The target was the SlyX protein from Bacteria candidate phyla.

Target sequence: MIPDTEVVDERERLLIEAVVSLARTLRDERDRLADRLRAVETQLSTLASRLELGAPPSPDSSDAACETISP

Starting minibinder sequence: SKSVEEMIEELARLTRATVDELKNGKDTDKIFRLQIEIRMTSKMIIMNIARTGNKEALRRYSKVFEEFEESIANE

Predicted structure:
Amino acid sequence: MIPDTEVVDERERLLIEAVVSLARTLRDERDRLADRLRAVETQLSTLASRLELGAPPSPDSSDAACETISP
Amino acid sequence: SKSVEEMIEELARLTRATVDELKNGKDTDKIFRLQIEIRMTSKMIIMNIARTGNKEALRRYSKVFEEFEESIANE
């Protein structure tokens, strides 16, 4: 009930809110990174499929290992 | 020459130190400095993962944030 106690609680709340805000900012940045990597993976997977189509077809699937252009 | 793994470990220490300070010390200057270091370390990790495409590093990075968020929620 004392104003001094209420001021200490308010400072603790503000510190927690600042840390929570940081965590949300970092989570947003992480989510953006994850989205970019997923998009790049999709593009690389598409490119790899196109290179395999341009590479020898896999009549037995074993020959593909000899001339893989993928990573 | 810090590896992305070392940077992720450093981030984990920084976030744990922040939570510990919230619970025990509540030194505003220390929390402020920790937040600056967390932002800088996180940016370096993000740039590394974006350049290398290291999905394992992304998974470990995400785990650090999940633990950080859980610790704050339980504060």

All structures and binding outcomes here are predictions, with no experimental measurement behind them.

## Design 1: Y61H

Y61H, in the binder's third helix, was strongly disfavored by the calculation relative to the starting design. Y61 had rested against target R30, and with histidine there the binder could not be placed reliably. A tyrosine ring offers a broad face to an arginine side chain, which the smaller, more polar histidine may have failed to supply. The starting design remained the current lead.

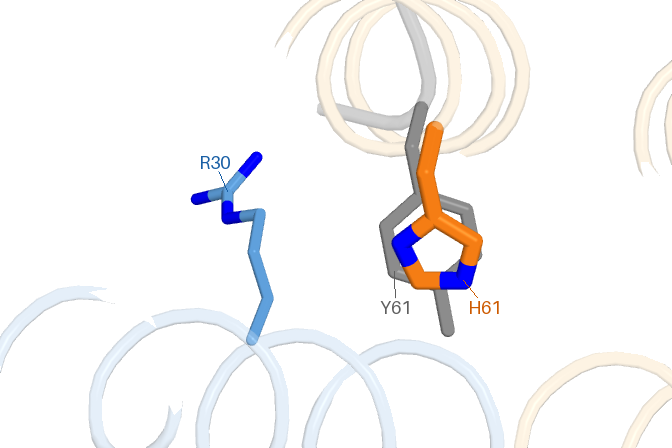
Binder replacement Y61H beside target R30, with the old side chain in gray, the new one in orange and the target residue in blue. Throughout, dashed lines are the polar contacts of just the one model drawn; a bond that most other predictions lack is treated as absent in the text.

## Design 2: K55R

K55R, earlier in the third helix, left the ranking essentially unchanged. Like the lysine, the arginine lay against target E41 and formed a salt bridge with it, so either long, positive side chain appeared to serve. Elsewhere, binder T28 lost its contact with target L15. The replacement was not kept.

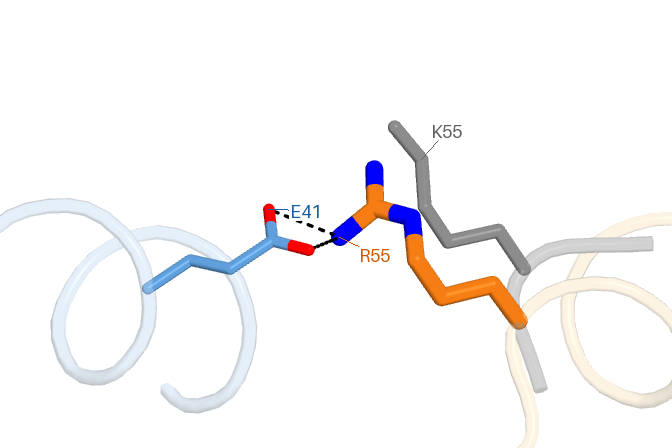
Binder replacement K55R beside target E41.

## Design 3: E69Q

With E69Q, also in the third helix, the design ranked lower than the current lead. E69 had formed a salt bridge with target R27, whereas the variant had no dependable binding geometry. Glutamine is close to glutamate in size but carries no charge, which suggested that the charge pairing mattered. E69 was retained.

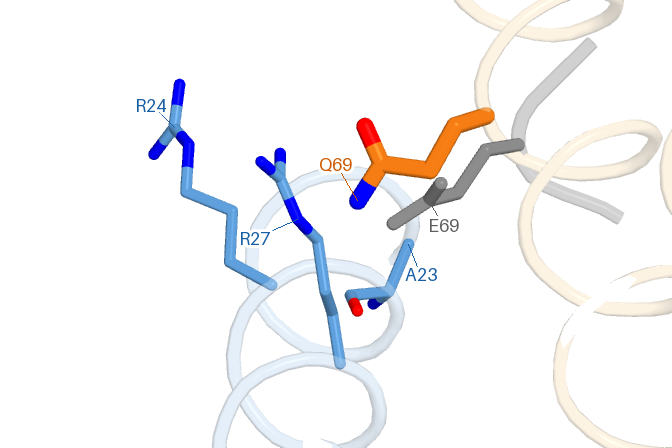
Binder replacement E69Q with target A23, R24 and R27.

## Design 4: T28A

T28A, in the second helix, was computed to be favorable. Both threonine and alanine touched target L15, so no new partner accounted for the gain. Alanine suits a helix better than the beta-branched threonine does, and its small, nonpolar side chain may have sat more easily beside the leucine. This design became the current lead, and T28A was carried forward.

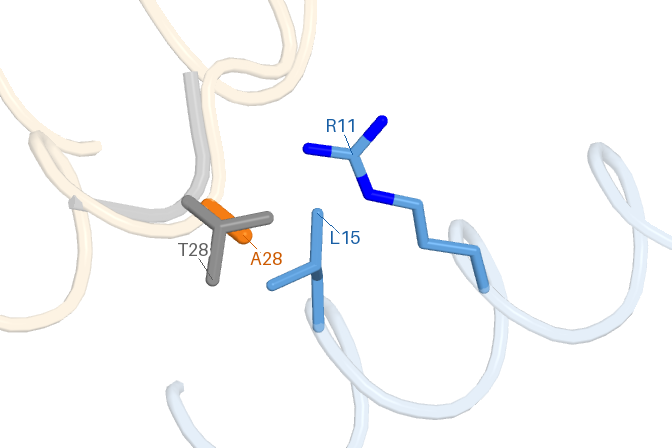
Binder replacement T28A with target R11 and L15.

## Design 5: I72V

Adding I72V, late in the third helix, made the design rank worse. I72 had contacted target V19, and the valine touched both V19 and V20 of the target, so the contacts alone did not explain the decline. Being one carbon smaller, valine may have filled the space less snugly. The current lead kept I72.

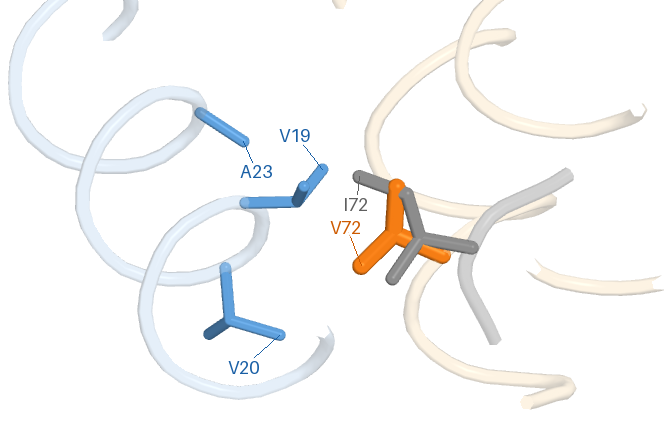
Binder replacement I72V with target V19, V20 and A23.

## Design 6: E69Y

E69Y ranked far below the current lead and was set aside. It removed the carboxylate that had paired with target R27, and the modelled complex became uncertain. As with glutamine, a neutral residue did not stand in for the acid, and the bulky ring may have added a problem of fit.

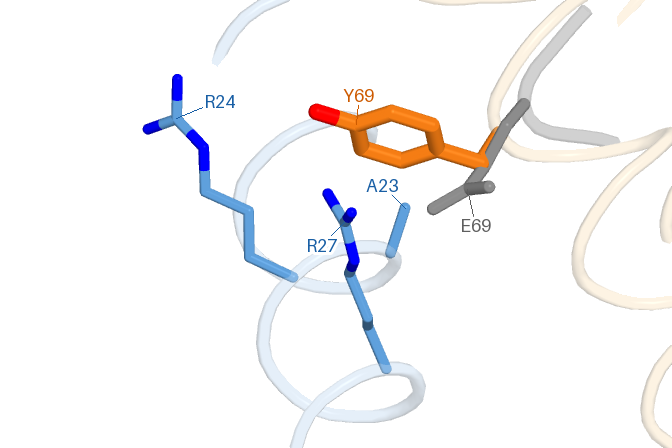
Binder replacement E69Y with target A23, R24 and R27.

## Design 7: F65Y

The calculation strongly disfavored F65Y, in the middle of the third helix. In the current lead, F65 lay against target L26 and R27, but the variant gave no trustworthy arrangement from which to read contacts. Tyrosine adds only a hydroxyl, so the site may have lacked room for it or buried it without a hydrogen-bond partner. The replacement was dropped.

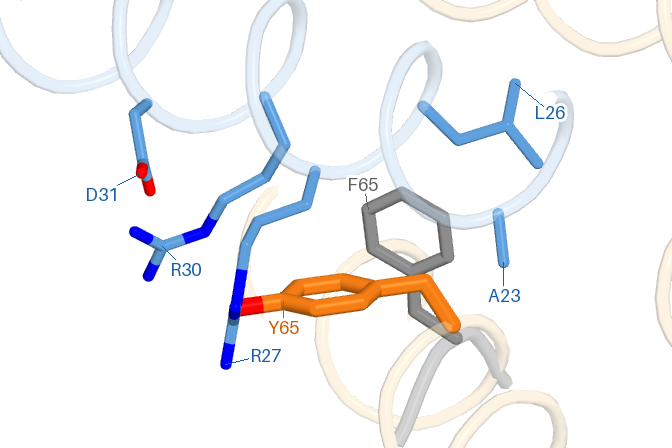
Binder replacement F65Y with target A23, L26, R27, R30 and D31.

## Design 8: I49T

I49T, in the second helix, ranked about level with the current lead. Threonine preserved the contact that isoleucine had made with target L33. Both residues are beta-branched, and threonine's methyl group may have offered enough nonpolar surface for the leucine. With no clear gain, I49 stayed.

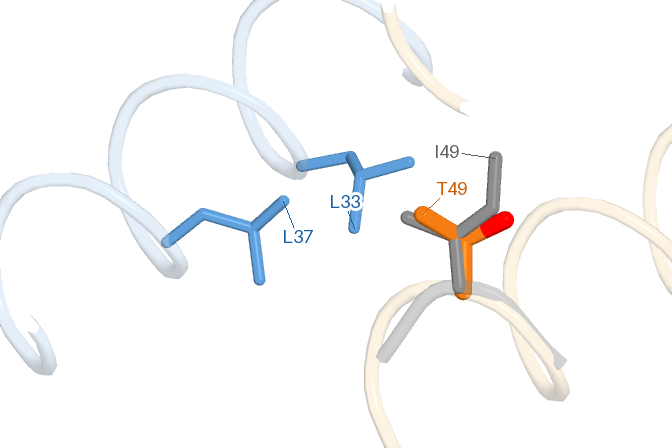
Binder replacement I49T with target L33 and L37.

## Design 9: K55R

K55R, now tested in the presence of T28A, made no appreciable difference to the ranking. Lysine and arginine each formed the salt bridge with target E41. The agreement across two backgrounds suggested that the shape of the positive group mattered little here. The current lead retained K55.

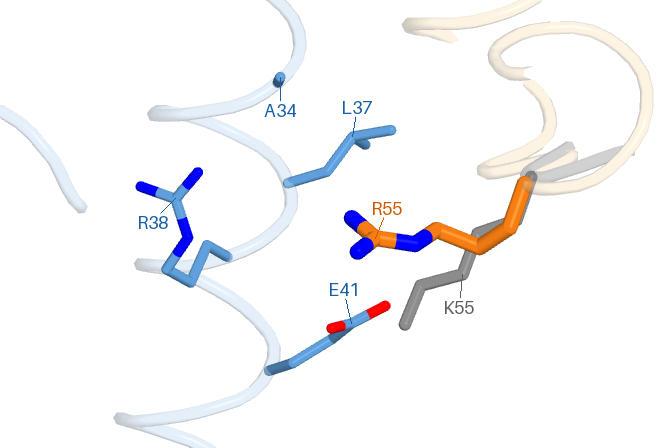
Binder replacement K55R with target A34, L37, R38 and E41.

## Design 10: I38S

I38S, midway along the second helix, was computed to be highly unfavorable. I38 had nestled against target L22, and with serine the binder found no well-defined position. A short, polar side chain cannot cover a leucine as isoleucine does, so the replacement probably left a gap in the hydrophobic interface. It was not carried forward.

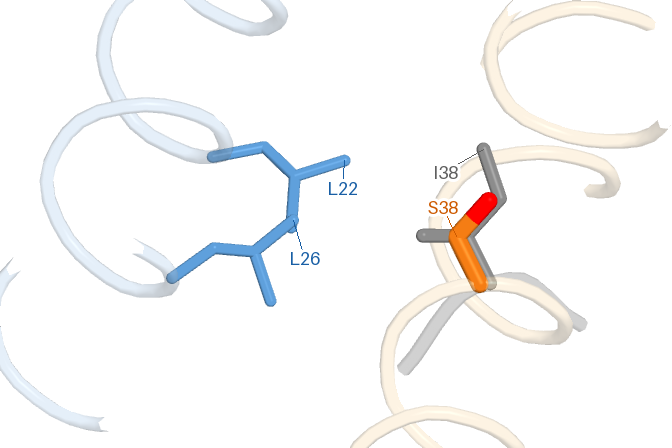
Binder replacement I38S with target L22 and L26.

## Design 11: Y61N

The design carrying Y61N ranked much worse than the current lead. The ring that had lain against target R30 was gone, and the binding mode could no longer be predicted with confidence. Together with the histidine result, this suggested that a smaller polar residue could not replace the broad surface of tyrosine. Y61 was kept.

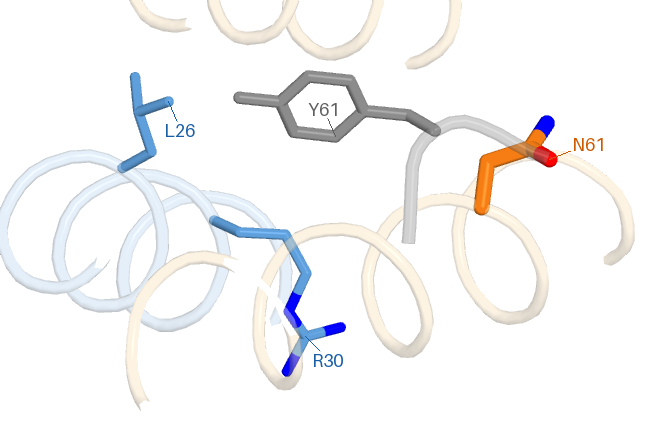
Binder replacement Y61N, superimposed on the earlier design's pose, with target L26 and R30.

## Design 12: I49K

I49K was heavily disfavored by the calculation. Isoleucine had met target L33, while the lysine variant yielded no reliable complex. Since threonine had been tolerated, some polarity was evidently acceptable here. The likelier difficulty was lysine's length, or its full positive charge next to a hydrophobic surface. The current lead was unchanged.

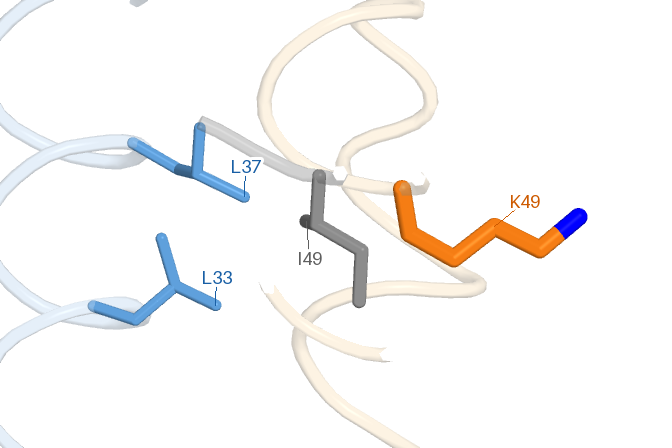
Binder replacement I49K, superimposed on the earlier design's pose, with target L33 and L37.

## Design 13: L58H

With L58H, in the third helix, the design ranked far lower. L58 had touched both L33 and A34 of the target, and the binder's placement became doubtful after the replacement. Those two side chains offer no hydrogen-bond partners, so a flat, polar imidazole was plausibly a poor match in both shape and chemistry. Leucine stayed.

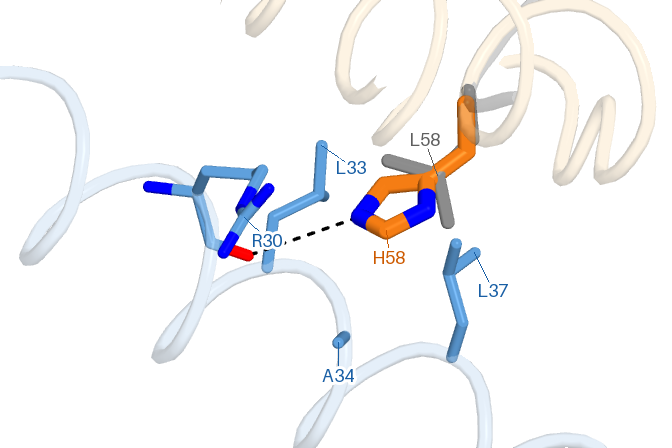
Binder replacement L58H with target R30, L33, A34 and L37.

## Design 14: F65W

F65W was computed to be very unfavorable and was not adopted. Phenylalanine had fitted against target L26 and R27, but no convincing bound arrangement emerged with tryptophan. Both enlargements of this ring had now fared badly, which pointed to limited space between the binder and the target helix.

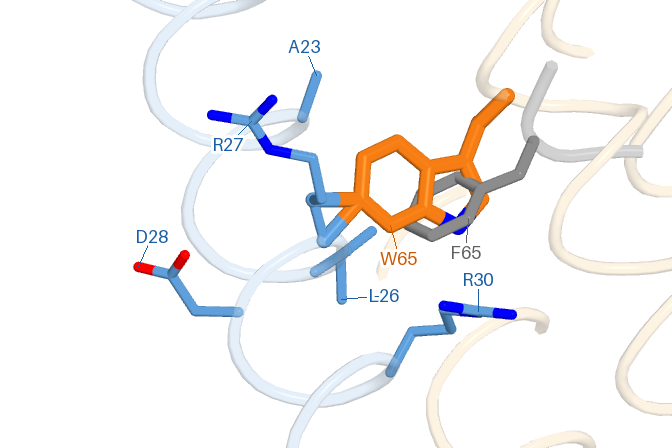
Binder replacement F65W with target A23, L26, R27, D28 and R30.

## Design 15: L58I

L58I ranked far worse than the current lead. The leucine's contacts with target L33 and A34 gave way to a complex too uncertain to interpret. Isoleucine matches leucine in size and is similarly hydrophobic, but it branches closer to the backbone. Position 58 therefore seemed to depend on side-chain shape, and L58 was retained.

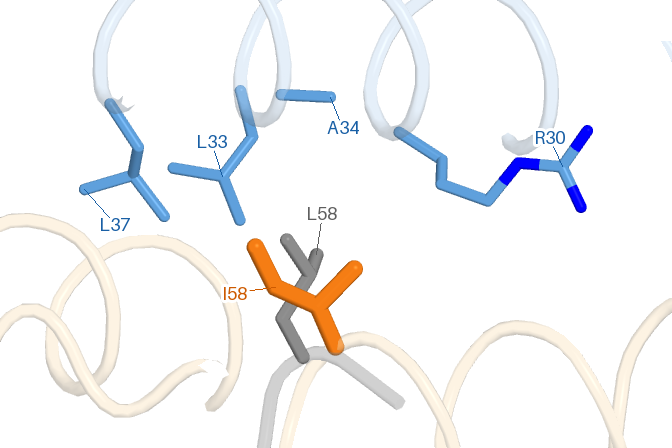
Binder replacement L58I with target R30, L33, A34 and L37.

## Design 16: E75L

The calculation favored E75L, at the binder's last residue, just beyond the third helix. Glutamate had only grazed target I16, whereas leucine settled against it. Exchanging a charged group for a nonpolar one probably extended the hydrophobic interface at this end. The design with T28A+E75L became the current lead.

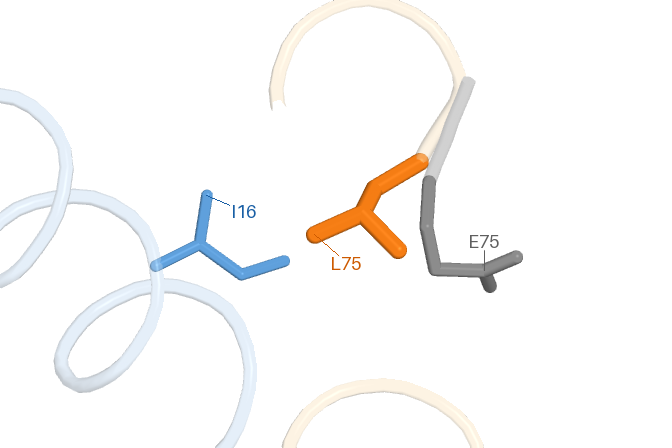
Binder replacement E75L beside target I16.

## Design 17: A28L

A28L sent the design much lower in the ranking. Leucine touched target L15 just as alanine had, so no lost partner explained the result. With alanine ahead of threonine and far ahead of leucine, the position appeared to prefer a small side chain, perhaps because the helices approached closely there. A28 was kept.

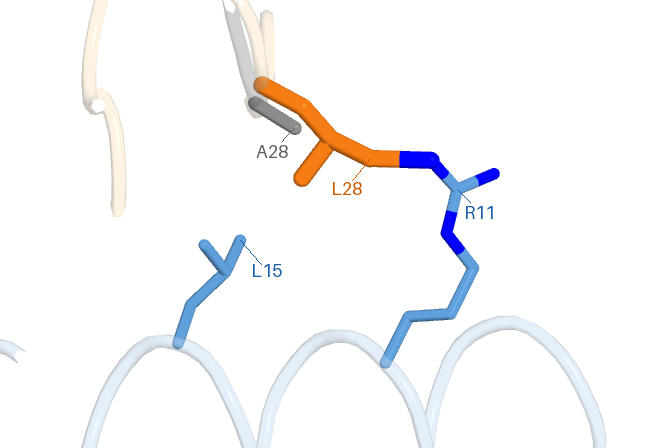
Binder replacement A28L with target R11 and L15.

## Design 18: L75F

L75F came out roughly even with the current lead. Phenylalanine maintained the leucine's contact with target I16, and binder I72 gained a contact with target V20 without any evident benefit. The end of the chain probably had room for either hydrophobic shape. L75 remained in place.

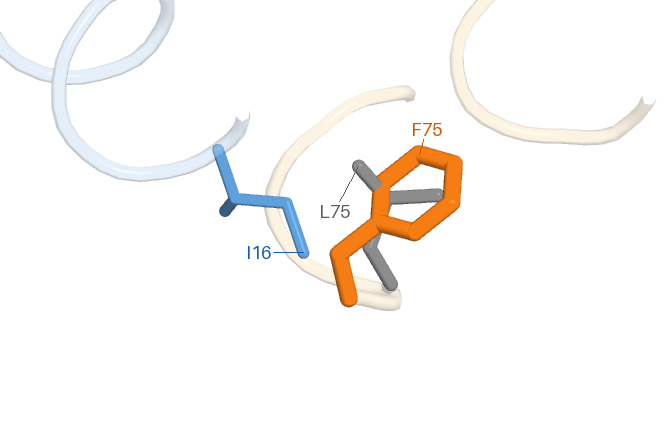
Binder replacement L75F beside target I16.

## Design 19: F65L

F65L ranked higher than the current lead and was adopted. In this comparison phenylalanine contacted target L26 and R30, and leucine kept both partners, while binder L58 lost its contact with target L33. These contacts did not explain the gain. Given the tyrosine and tryptophan results, a smaller, more flexible nonpolar side chain may have fitted a tight site better.

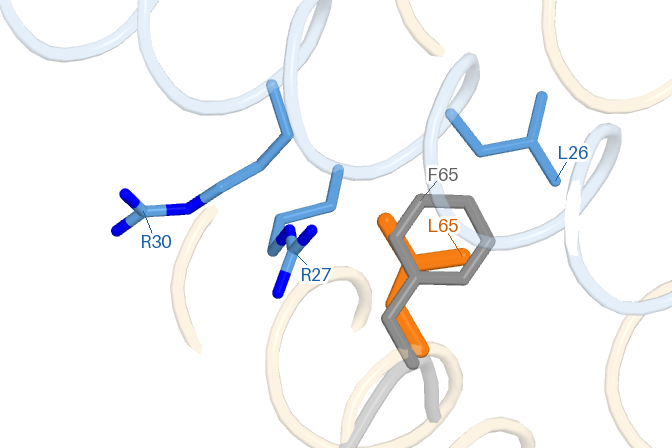
Binder replacement F65L with target L26, R27 and R30.

## The final design and the target's preferences

The best design overall was design 19, which carried T28A+F65L+E75L and ranked far better than the starting design. Its interface was predicted with confidence.

Final sequence: SKSVEEMIEELARLTRATVDELKNGKDADKIFRLQIEIRMTSKMIIMNIARTGNKEALRRYSKVLEEFEESIANL

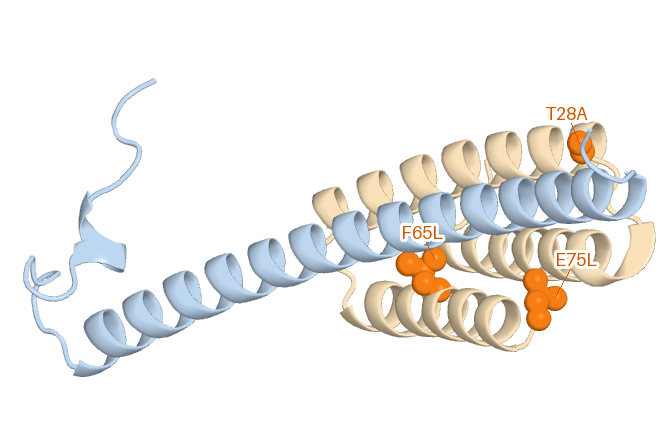
The whole final complex, with the target in pale blue, the binder in pale orange and the side chains that differ from the start as orange spheres.

The predictions favored a binder that covered the nonpolar face of the target helix with side chains of closely matched size and shape. That meant a small alanine at binder position 28 against target L15, isoleucine at 38 against target L22, leucine at 58 against target A34, leucine at 65 against target L26 and R30, and isoleucine at 72 against target V19. There was more latitude at position 75, where leucine or phenylalanine covered target I16, and at 49, where isoleucine or threonine met target L33.

Opposite the target's charged residues, the predictions favored tyrosine at binder position 61 against target R30 and glutamate at 69 paired with target R27. Lysine and arginine at 55 served about equally opposite target E41. Binder T18, L22, K26, Q35, R39, I46, S62 and F68 also lined the final interface, but they were never varied, so their preferences remained untested.

The changes to avoid, according to the calculation, were added bulk at binder positions 28 and 65, smaller polar residues at 38 and 61, lysine at 49, histidine at 58 and loss of the negative charge at 69. Even the conservative replacements L58I and I72V were disfavored, the first strongly, which suggested that predicted binding to this target depended on exact fit as well as on hydrophobicity.